# Mutating a nanobody against a Rhizobium DUF982 protein

The target is a DUF982 domain-containing protein from Rhizobium.

Target sequence: MSKRRWEAPVLVICKRTGRMLMVSTTEEALNTLLNAWPVCTGKAFLRALQVCNDVEAGLRTPNEARDSFIAAAREADIPIKIAMTDSLSASELHVTAEDVTQPPLRSP

Starting nanobody, numbered sequentially along the chain: EVQLVESGGGLVQAGGSLRLSCAASGSISDIALMGWYRQAPGKQRVVVASINSAGYATYSNSVKGRFTISRDNAKNTVYLQMNSLKPEDTAVYYCWLFDSDDDEYWGQGTQVTVSS

Backbone model:
């Protein structure tokens, strides 16, 4: 079992500071949910905890963790940016940072 | 219906230990995730620890290395062993579970007070 990187990272943006946290692995997502999340309630938050725990135990895929983490961020009204590994990401980058941020895009 | 009952809280001096228990009863679907929250006076609830059905445990940074979560599947019980307690660990500790049908359940809480 290796520390599996997600197909594309999720950039979490702190509304207060504008700083970006790059989340590229399920372990990073768990750390964010446990230590830096503004709420500890809600079905999407709890499902993200469940799914991420299951991925780390080898029971689910890393992509499932990424999707559940995105849903938890949207439930908590946390600004995120989603990048893809290729040109398909242009349409999915409509999830915009409302603060001063610039995602690391691989290609247009 | 599922009910959660916490026990094991109390007053302890800094550096001491406590073990919390939370027993789930009722008509329980597969329990996907169990865990503990705590809420200090005047503060928001925060996740302390969680453990999935396979026994994979996670911890907040504030308790990592001092607290250990475990579960006894035969008793539908989750435990939180709290060592090296600090005054900042003073809070009401709540048990929770999340079953395979995405239903959430919460206990009524147990008080932990750590005096310096």
């Amino acid at each position: 079992m290796s520390k599996r990187r997600w197909e594309a990272p999720v950039l979490v943006i702190c509304k207060r500071t504008g700083r970006m946290l790059m989340v590229s692995t399920t372990e990073e997502a768990l750390n964010t949910l446990l230590n830096a999340w503004p709420v500890c309630t809600g079905k999407a938050f709890l499902r993200a905890l469940q799914v991420c725990n299951d991925v780390e135990a080898g029971l689910r895929t890393p992509n499932e963790a990424r999707d559940s983490f995105i849903a938890a961020a949207r439930e908590a009204d946390i600004p995120i940016k989603i990048a893809m590994t290729d040109s398909l990401s242009a349409s999915e980058l409509h999830v915009t940072a409302e603060d001063v941020t610039q995602p690391p895009l691989r290609s247009p | 219906e599922v009910q959660l009952v916490e026990s094991g809280g109390g007053l302890v001096q800094a550096g001491g230990s406590l073990r919390l228990s939370c027993a789930a009863s009722g008509s329980i679907s597969d329990i996907a995730l169990m865990g503990w929250y705590r809420q200090a006076p005047g503060k928001q609830r925060v996740v302390v620890a969680s453990i999935n059905s396979a026994g994979y445990a996670t911890y907040s940074n504030s308790v990592k290395g001092r607290f250990t979560i475990s579960r006894d599947n035969a008793k539908n019980t989750v435990y939180l062993q709290m060592n090296s307690l600090k005054p900042e660990d003073t809070a009401v500790y709540y048990c929770w579970l999340f079953d395979s049908d995405d239903d959430e359940y919460w206990g009524q809480g147990t008080q932990v007070t750590v005096s310096s």

All structures and binding outcomes here are computed predictions, so experiments might show something different.

## L33P and N52S

Problem: Binder L33 in CDR1 rests against target L49, Q50 and N53, while binder N52 in CDR2 hydrogen-bonds to target D54 and the N53 backbone. True or false: L33P with N52S would boost predicted affinity.

Solution: False; predicted affinity drops sharply, and the starting design stays. No reliable bound structure emerges. Proline may distort the backbone, and serine may be too short to keep asparagine's hydrogen bonds.

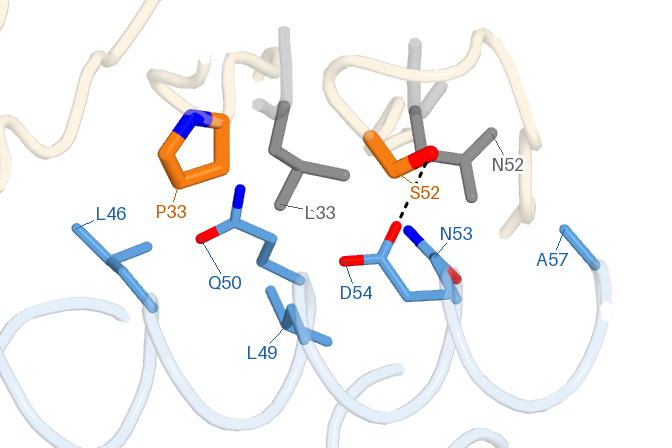
L33P and N52S near target L49, Q50, N53 and D54, with old side chains gray, new ones orange and target residues blue. These views use one predicted model apiece and draw its polar contacts as dashes; the text counts only contacts that most of the models share.

## S50D and Y59H

Problem: In CDR2, binder S50 hydrogen-bonds to target N53, and binder Y59 grazes target L34. What is your best estimate: does S50D with Y59H strengthen, weaken or preserve binding?

Solution: Weakens it greatly, by this estimate, so both are dropped. The binder cannot be placed with confidence. One possible cause is the cost of burying aspartate's charge near target L49.

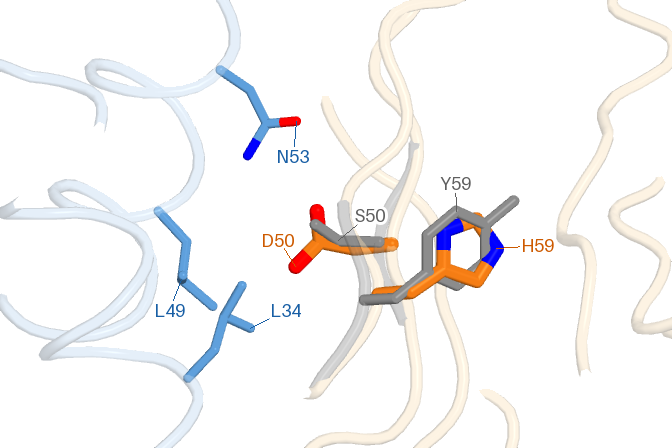
S50D and Y59H overlaid on the earlier design's pose, near target L34, L49 and N53.

## A54G, Y59K and E104R

Problem: Binder A54 in CDR2 brushes target A57 and L59, binder Y59 grazes target L34, and binder E104 in CDR3 lies against target L46. Would you expect A54G, Y59K and E104R to help the binder engage?

Solution: No, they are expected to hinder engagement and are discarded. G54 makes no lasting contact, and K59 remains peripheral. R104 hydrogen-bonds to the target's T41 backbone and touches its K43 and L46. Repulsion between the positively charged arginine and K43 may outweigh the new bond.

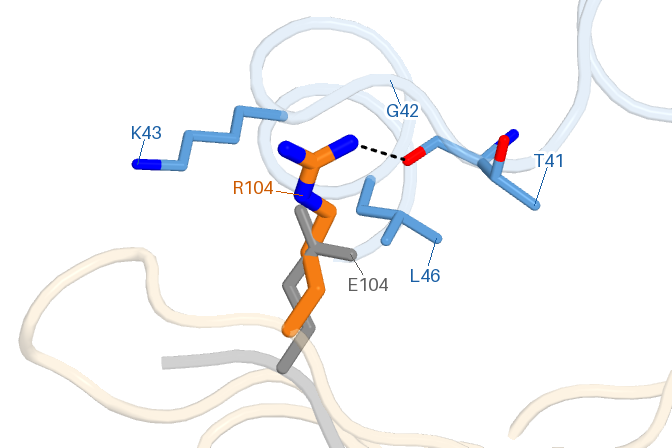
E104R beside target T41, K43 and L46.

## L33I and T58A

Problem: Binder L33 contacts target L49, Q50 and N53, and binder T58 in CDR2 meets target L30. Should L33I and T58A go into the affinity-maturation round?

Solution: Yes; they seem to boost predicted binding, and this variant becomes the best design so far. Both new residues keep the same partners, so the contacts do not explain the gain. Alanine may suit nonpolar L30 better than threonine does, but neither mutation is tested alone.

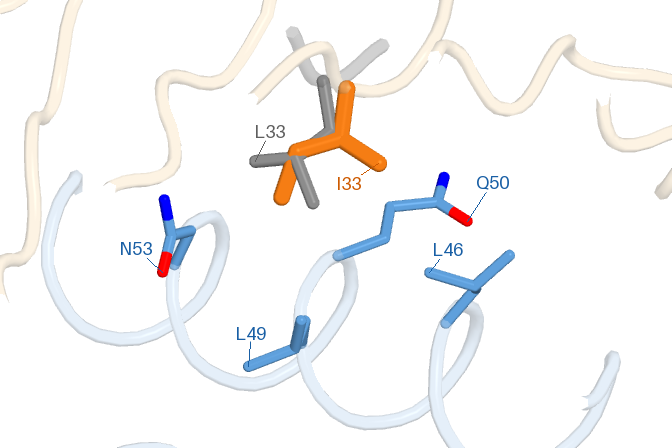
L33I beside target L46, L49, Q50 and N53.

## A58F and D102N

Problem: Binder A58 touches target L30, and binder D102 in CDR3 forms a salt bridge with target R47. If A58F and D102N were made, would binding suffer?

Solution: Yes, predicted binding would suffer badly, so neither is kept. F58 spreads across target E27, L30, N31 and L34. N102 gains a hydrogen bond from its backbone to target K43 but loses the salt bridge. The missing charge, crowding by the ring, or both could be responsible.

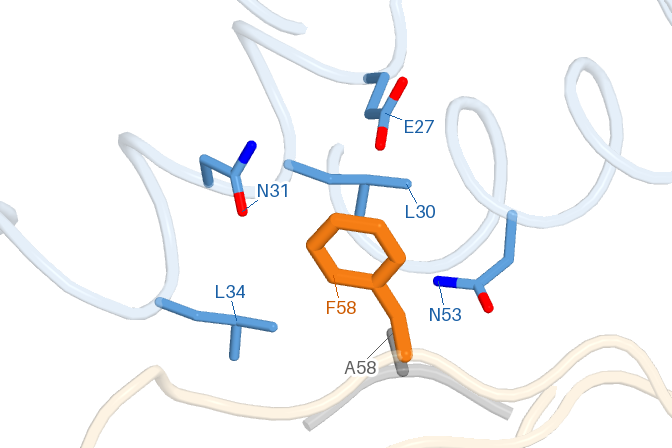
A58F among target E27, L30, N31 and L34.

## I33A, A57T and A58S

Problem: Binder I33 sits against target L49, Q50 and N53. In CDR2, binder A57 has no regular partner, and its neighbor A58 meets target L30. True or false: I33A, A57T and A58S would raise modelled affinity.

Solution: False; modelled affinity goes down, and the variant is set aside. A33 reaches only target Q50, and T57 stays unengaged. S58 trades target L30 for L34 and a hydrogen bond to N53. That bond probably cannot repay the lost nonpolar packing.

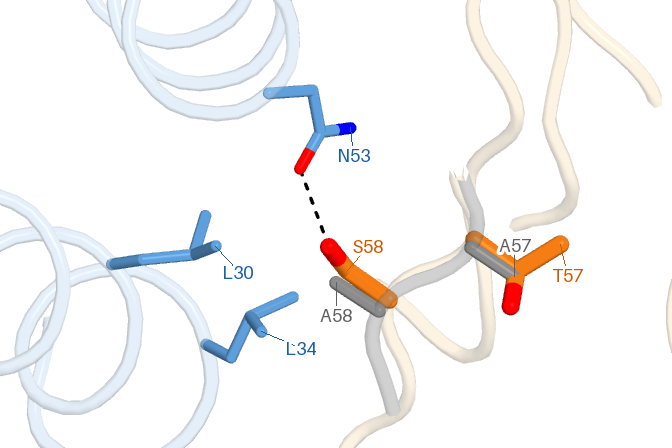
A58S and A57T with target L30, L34 and N53.

## I51K, Y56I and A58Y

Problem: In the binder's CDR2, I51 skims target N53 and A58 touches target L30. Binder Y56 lies on target N53 and E56, its backbone hydrogen-bonding to N53. By your estimate, do I51K, Y56I and A58Y strengthen, weaken or preserve binding?

Solution: They weaken it severely, by this estimate, and are rejected. The complex is too uncertain to read contacts from. Lysine may unsettle a position that usually faces the nanobody's core, and tyrosine may crowd position 58.

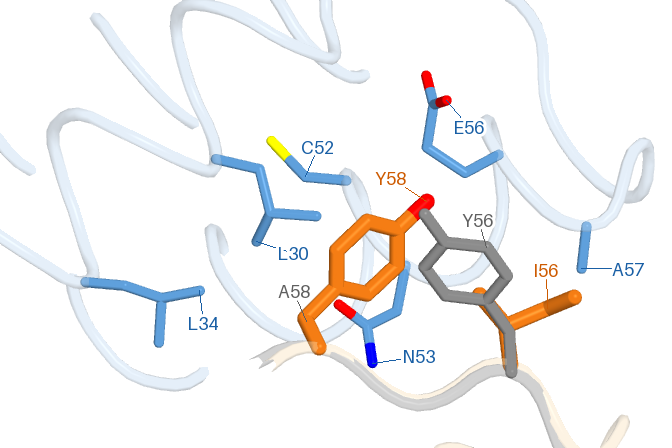
A58Y and Y56I superimposed on the earlier design's pose, near target L30, L34, N53 and E56.

## A32L, Y56N and D102W

Problem: Binder A32 in CDR1 touches target Q50, binder Y56 covers target N53 and E56, and binder D102 pairs with target R47. Would you expect A32L, Y56N and D102W to help engagement?

Solution: No, they should greatly hinder predicted engagement, and none carries forward. No dependable binding arrangement is found. Giving up both an aromatic ring and the charge that pairs with R47 is a plausible cause, though leucine's bulk could also matter.

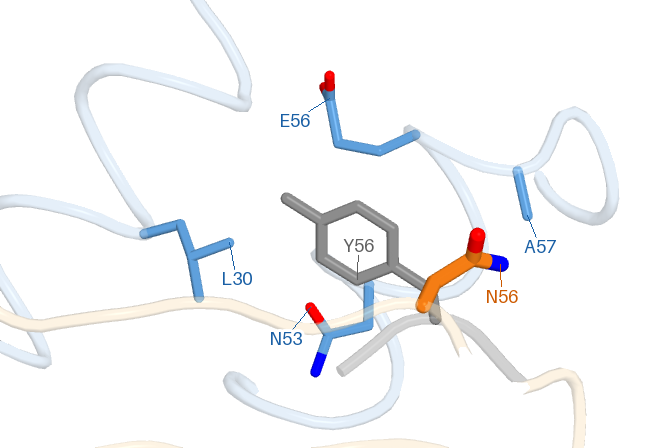
Y56N with target L30, N53, E56 and A57.

## I33V, S50T and Y56W

Problem: Binder I33 contacts target L49, Q50 and N53. Binder S50 hydrogen-bonds to that same N53, and binder Y56 rests on it and on target E56. Should I33V, S50T and Y56W enter affinity maturation?

Solution: No; they seem to undermine computed binding. T50 keeps the hydrogen bond and adds target L49, and W56 adds target L30 and A57, but V33 retains only target Q50. As with alanine earlier, shortening position 33 may cost more than the added contacts return.

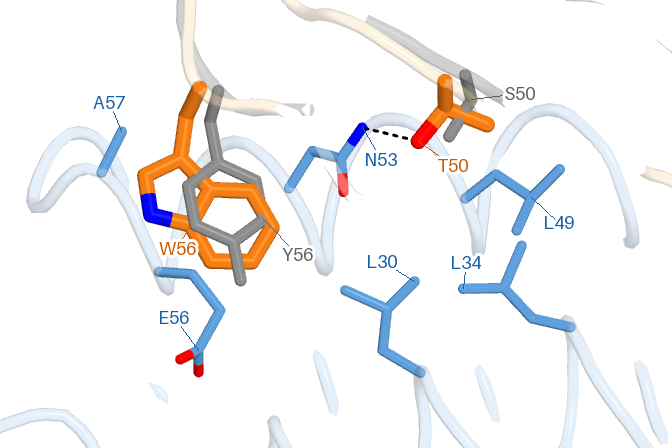
Y56W and S50T near target L30, L49, N53, E56 and A57.

## I33L, Y56T and D103Q

Problem: Binder I33 meets target L49, Q50 and N53, binder Y56 lies over target N53 and E56, and binder D103 in CDR3 just reaches target K43. If I33L, Y56T and D103Q were made, would binding suffer?

Solution: No, it is predicted to hold roughly steady, and the best design so far is unchanged. L33 keeps isoleucine's partners, and Q103 still only brushes K43. T56 stops packing against N53 but keeps its backbone hydrogen bond there and its contact with E56. A ring at position 56 therefore appears dispensable in this combination.

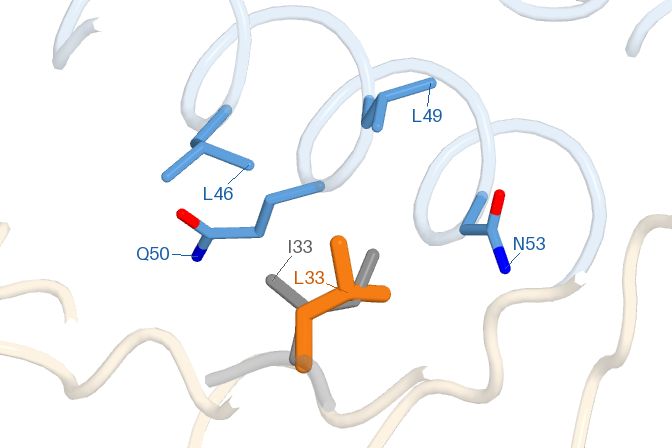
I33L beside target L46, L49, Q50 and N53.

## Y59W and W96M

Problem: Binder Y59 lightly touches target L34, and binder W96 in CDR3 presses against target L46 and L49. True or false: Y59W with W96M would increase predicted affinity.

Solution: False; predicted affinity stays about level, and neither is adopted. W59 remains at the margin, M96 contacts only L46, and binder V47 loses target F45. Methionine may preserve enough nonpolar surface to stand in for tryptophan.

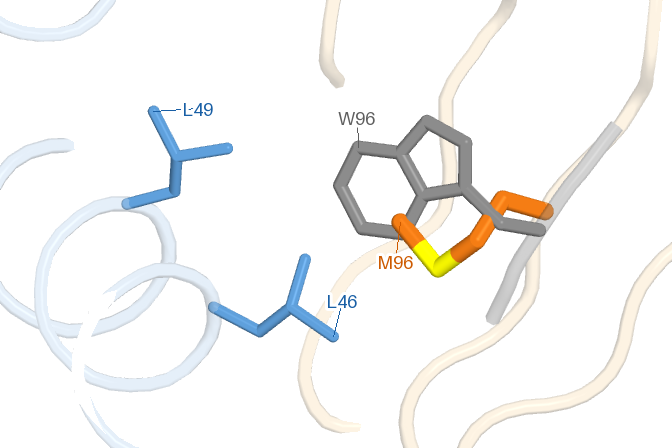
W96M next to target L46 and L49.

## I33W, A58I and Y59W

Problem: Binder I33 lies against target L49, Q50 and N53, binder A58 meets target L30, and binder Y59 skims target L34. What is your estimate for I33W, A58I and Y59W: stronger, weaker or preserved binding?

Solution: Roughly preserved, by this estimate, so the best design so far stands. W33 contacts target L46, L49 and Q50 and hydrogen-bonds to N53. I58 reaches target L30, L34, L49 and N53, while W59 still skims L34.

Elsewhere, binder R45 gains target T41, but binder A32, Y56 and W96 lose their packing against target Q50, N53 and L46, respectively. The larger side chains seem to win contacts at their neighbors' expense.

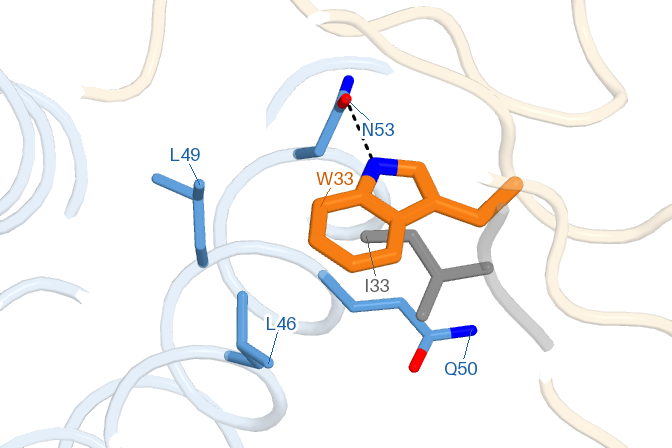
I33W beside target L46, L49, Q50 and N53.

## I51Y, Y56R and A58Y

Problem: Binder I51 grazes target N53, binder Y56 covers target N53 and E56, and binder A58 touches target L30. Would you expect I51Y, Y56R and A58Y to help this binder engage?

Solution: No, they are expected to hinder it severely and are dropped. The binder's placement is unreliable, so no pairing of R56 with target E56 can be assumed. An aromatic residue at 58 again accompanies a large loss, suggesting limited room, though other mutations accompany it each time.

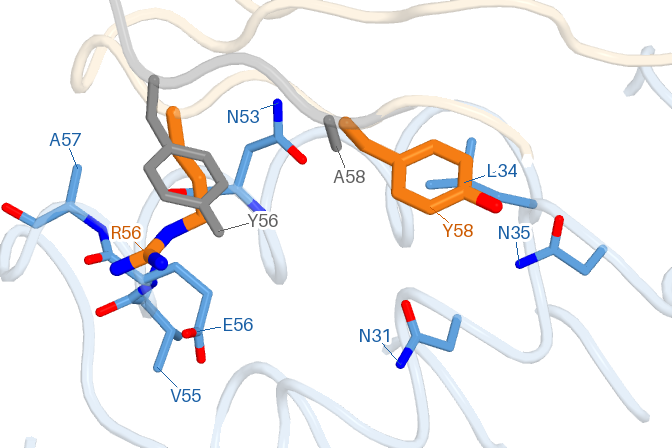
A58Y and Y56R laid over the earlier design's pose, near target N31, L34, N53 and E56.

## A32V, Y56F and A58M

Problem: Binder A32 meets target Q50, and binder A58 meets target L30. Binder Y56 rests on target N53 and E56, with a hydrogen bond from its backbone to N53. Do A32V, Y56F and A58M belong in the affinity-maturation round?

Solution: No; they seem to undermine predicted binding substantially. V32 and M58 add bulk without finding new partners. F56 touches target E56 and A57 but loses N53. Removing tyrosine's hydroxyl would not directly break a backbone bond, so CDR2 may have shifted.

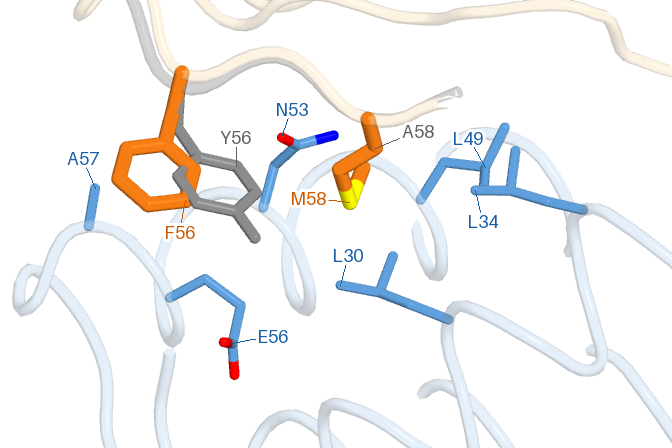
Y56F and A58M near target L30, N53, E56 and A57.

## D102E, D103E and E104D

Problem: In the binder's CDR3, D102 forms a salt bridge with target R47, D103 brushes target K43, and E104 leans on target L46. If D102E, D103E and E104D were made, would binding suffer?

Solution: No, predicted binding would actually improve, making this the best design so far. E102 keeps the R47 salt bridge and hydrogen-bonds through its backbone to K43. E103 and D104 both form salt bridges with K43, and D104 still touches L46. Net charge is unchanged, so the gain probably comes from side-chain lengths that together position the acids better.

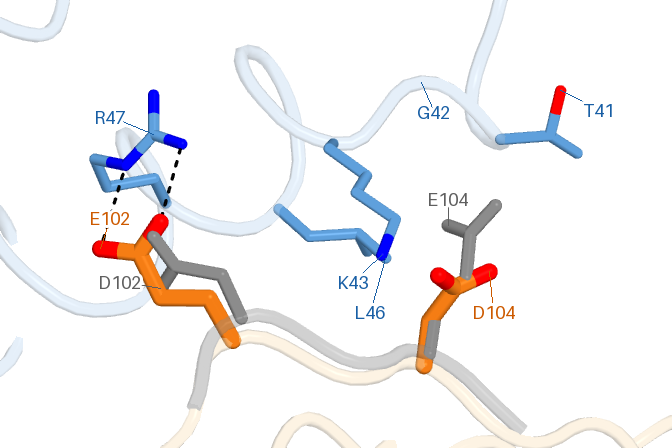
E104D and D102E with target K43, L46 and R47.

## I33W, N52L and Y56N

Problem: Binder I33 contacts target L49, Q50 and N53. Binder N52 hydrogen-bonds to target D54 and the N53 backbone, and binder Y56 lies on target N53 and E56. True or false: I33W, N52L and Y56N would boost computed affinity.

Solution: False; computed affinity falls steeply, and the variant is rejected. No trustworthy complex results. Leucine cannot make asparagine's side-chain hydrogen bonds, and I33W is tolerated in another combination, so N52L and Y56N are the likelier causes.

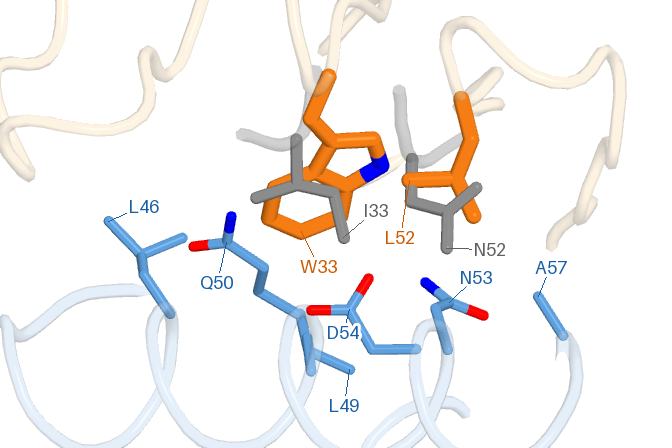
I33W and N52L near target L49, Q50, N53 and D54.

## The design with L33I, T58A, D102E, D103E and E104D

The overall best design carries these five mutations. It is predicted to bind far better than the starting nanobody, and its interface is modelled with confidence.

Final sequence: EVQLVESGGGLVQAGGSLRLSCAASGSISDIAIMGWYRQAPGKQRVVVASINSAGYAAYSNSVKGRFTISRDNAKNTVYLQMNSLKPEDTAVYYCWLFDSDEEDYWGQGTQVTVSS

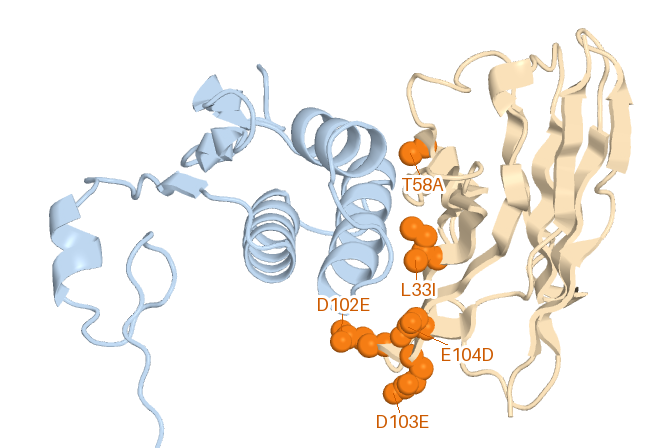
The whole final complex, with the target pale blue, the binder pale orange and the mutated side chains as orange spheres.

## What this target wants from a binder

The predictions favor an acidic CDR3 facing target K43 and R47, with E102, E103 and D104 the best arrangement tried. Along the same target helix, they favor nonpolar packing: isoleucine or leucine at binder position 33 against L49, Q50 and N53, with binder W96 and F98 around target L46. Methionine appears tolerable at 96.

In CDR2, the favored design keeps S50 and N52 for hydrogen bonds to target N53 and D54, Y56 over target N53 and E56, and a small alanine at 58 against target L30. Threonine at 56 and isoleucine at 58 are each tolerated in one combination. The binder's framework also contributes through Y37, R45, V47, N61 and W106, which no variant tests.

The predictions argue against shortening position 33, replacing N52, putting a charge at 50 or an aromatic ring at 58, removing the acid at 102, and placing a positive charge beside target K43. Every variant combines mutations, so these preferences are inferences. Overall, the predictions favor modest adjustments of shape and charge placement over added bulk.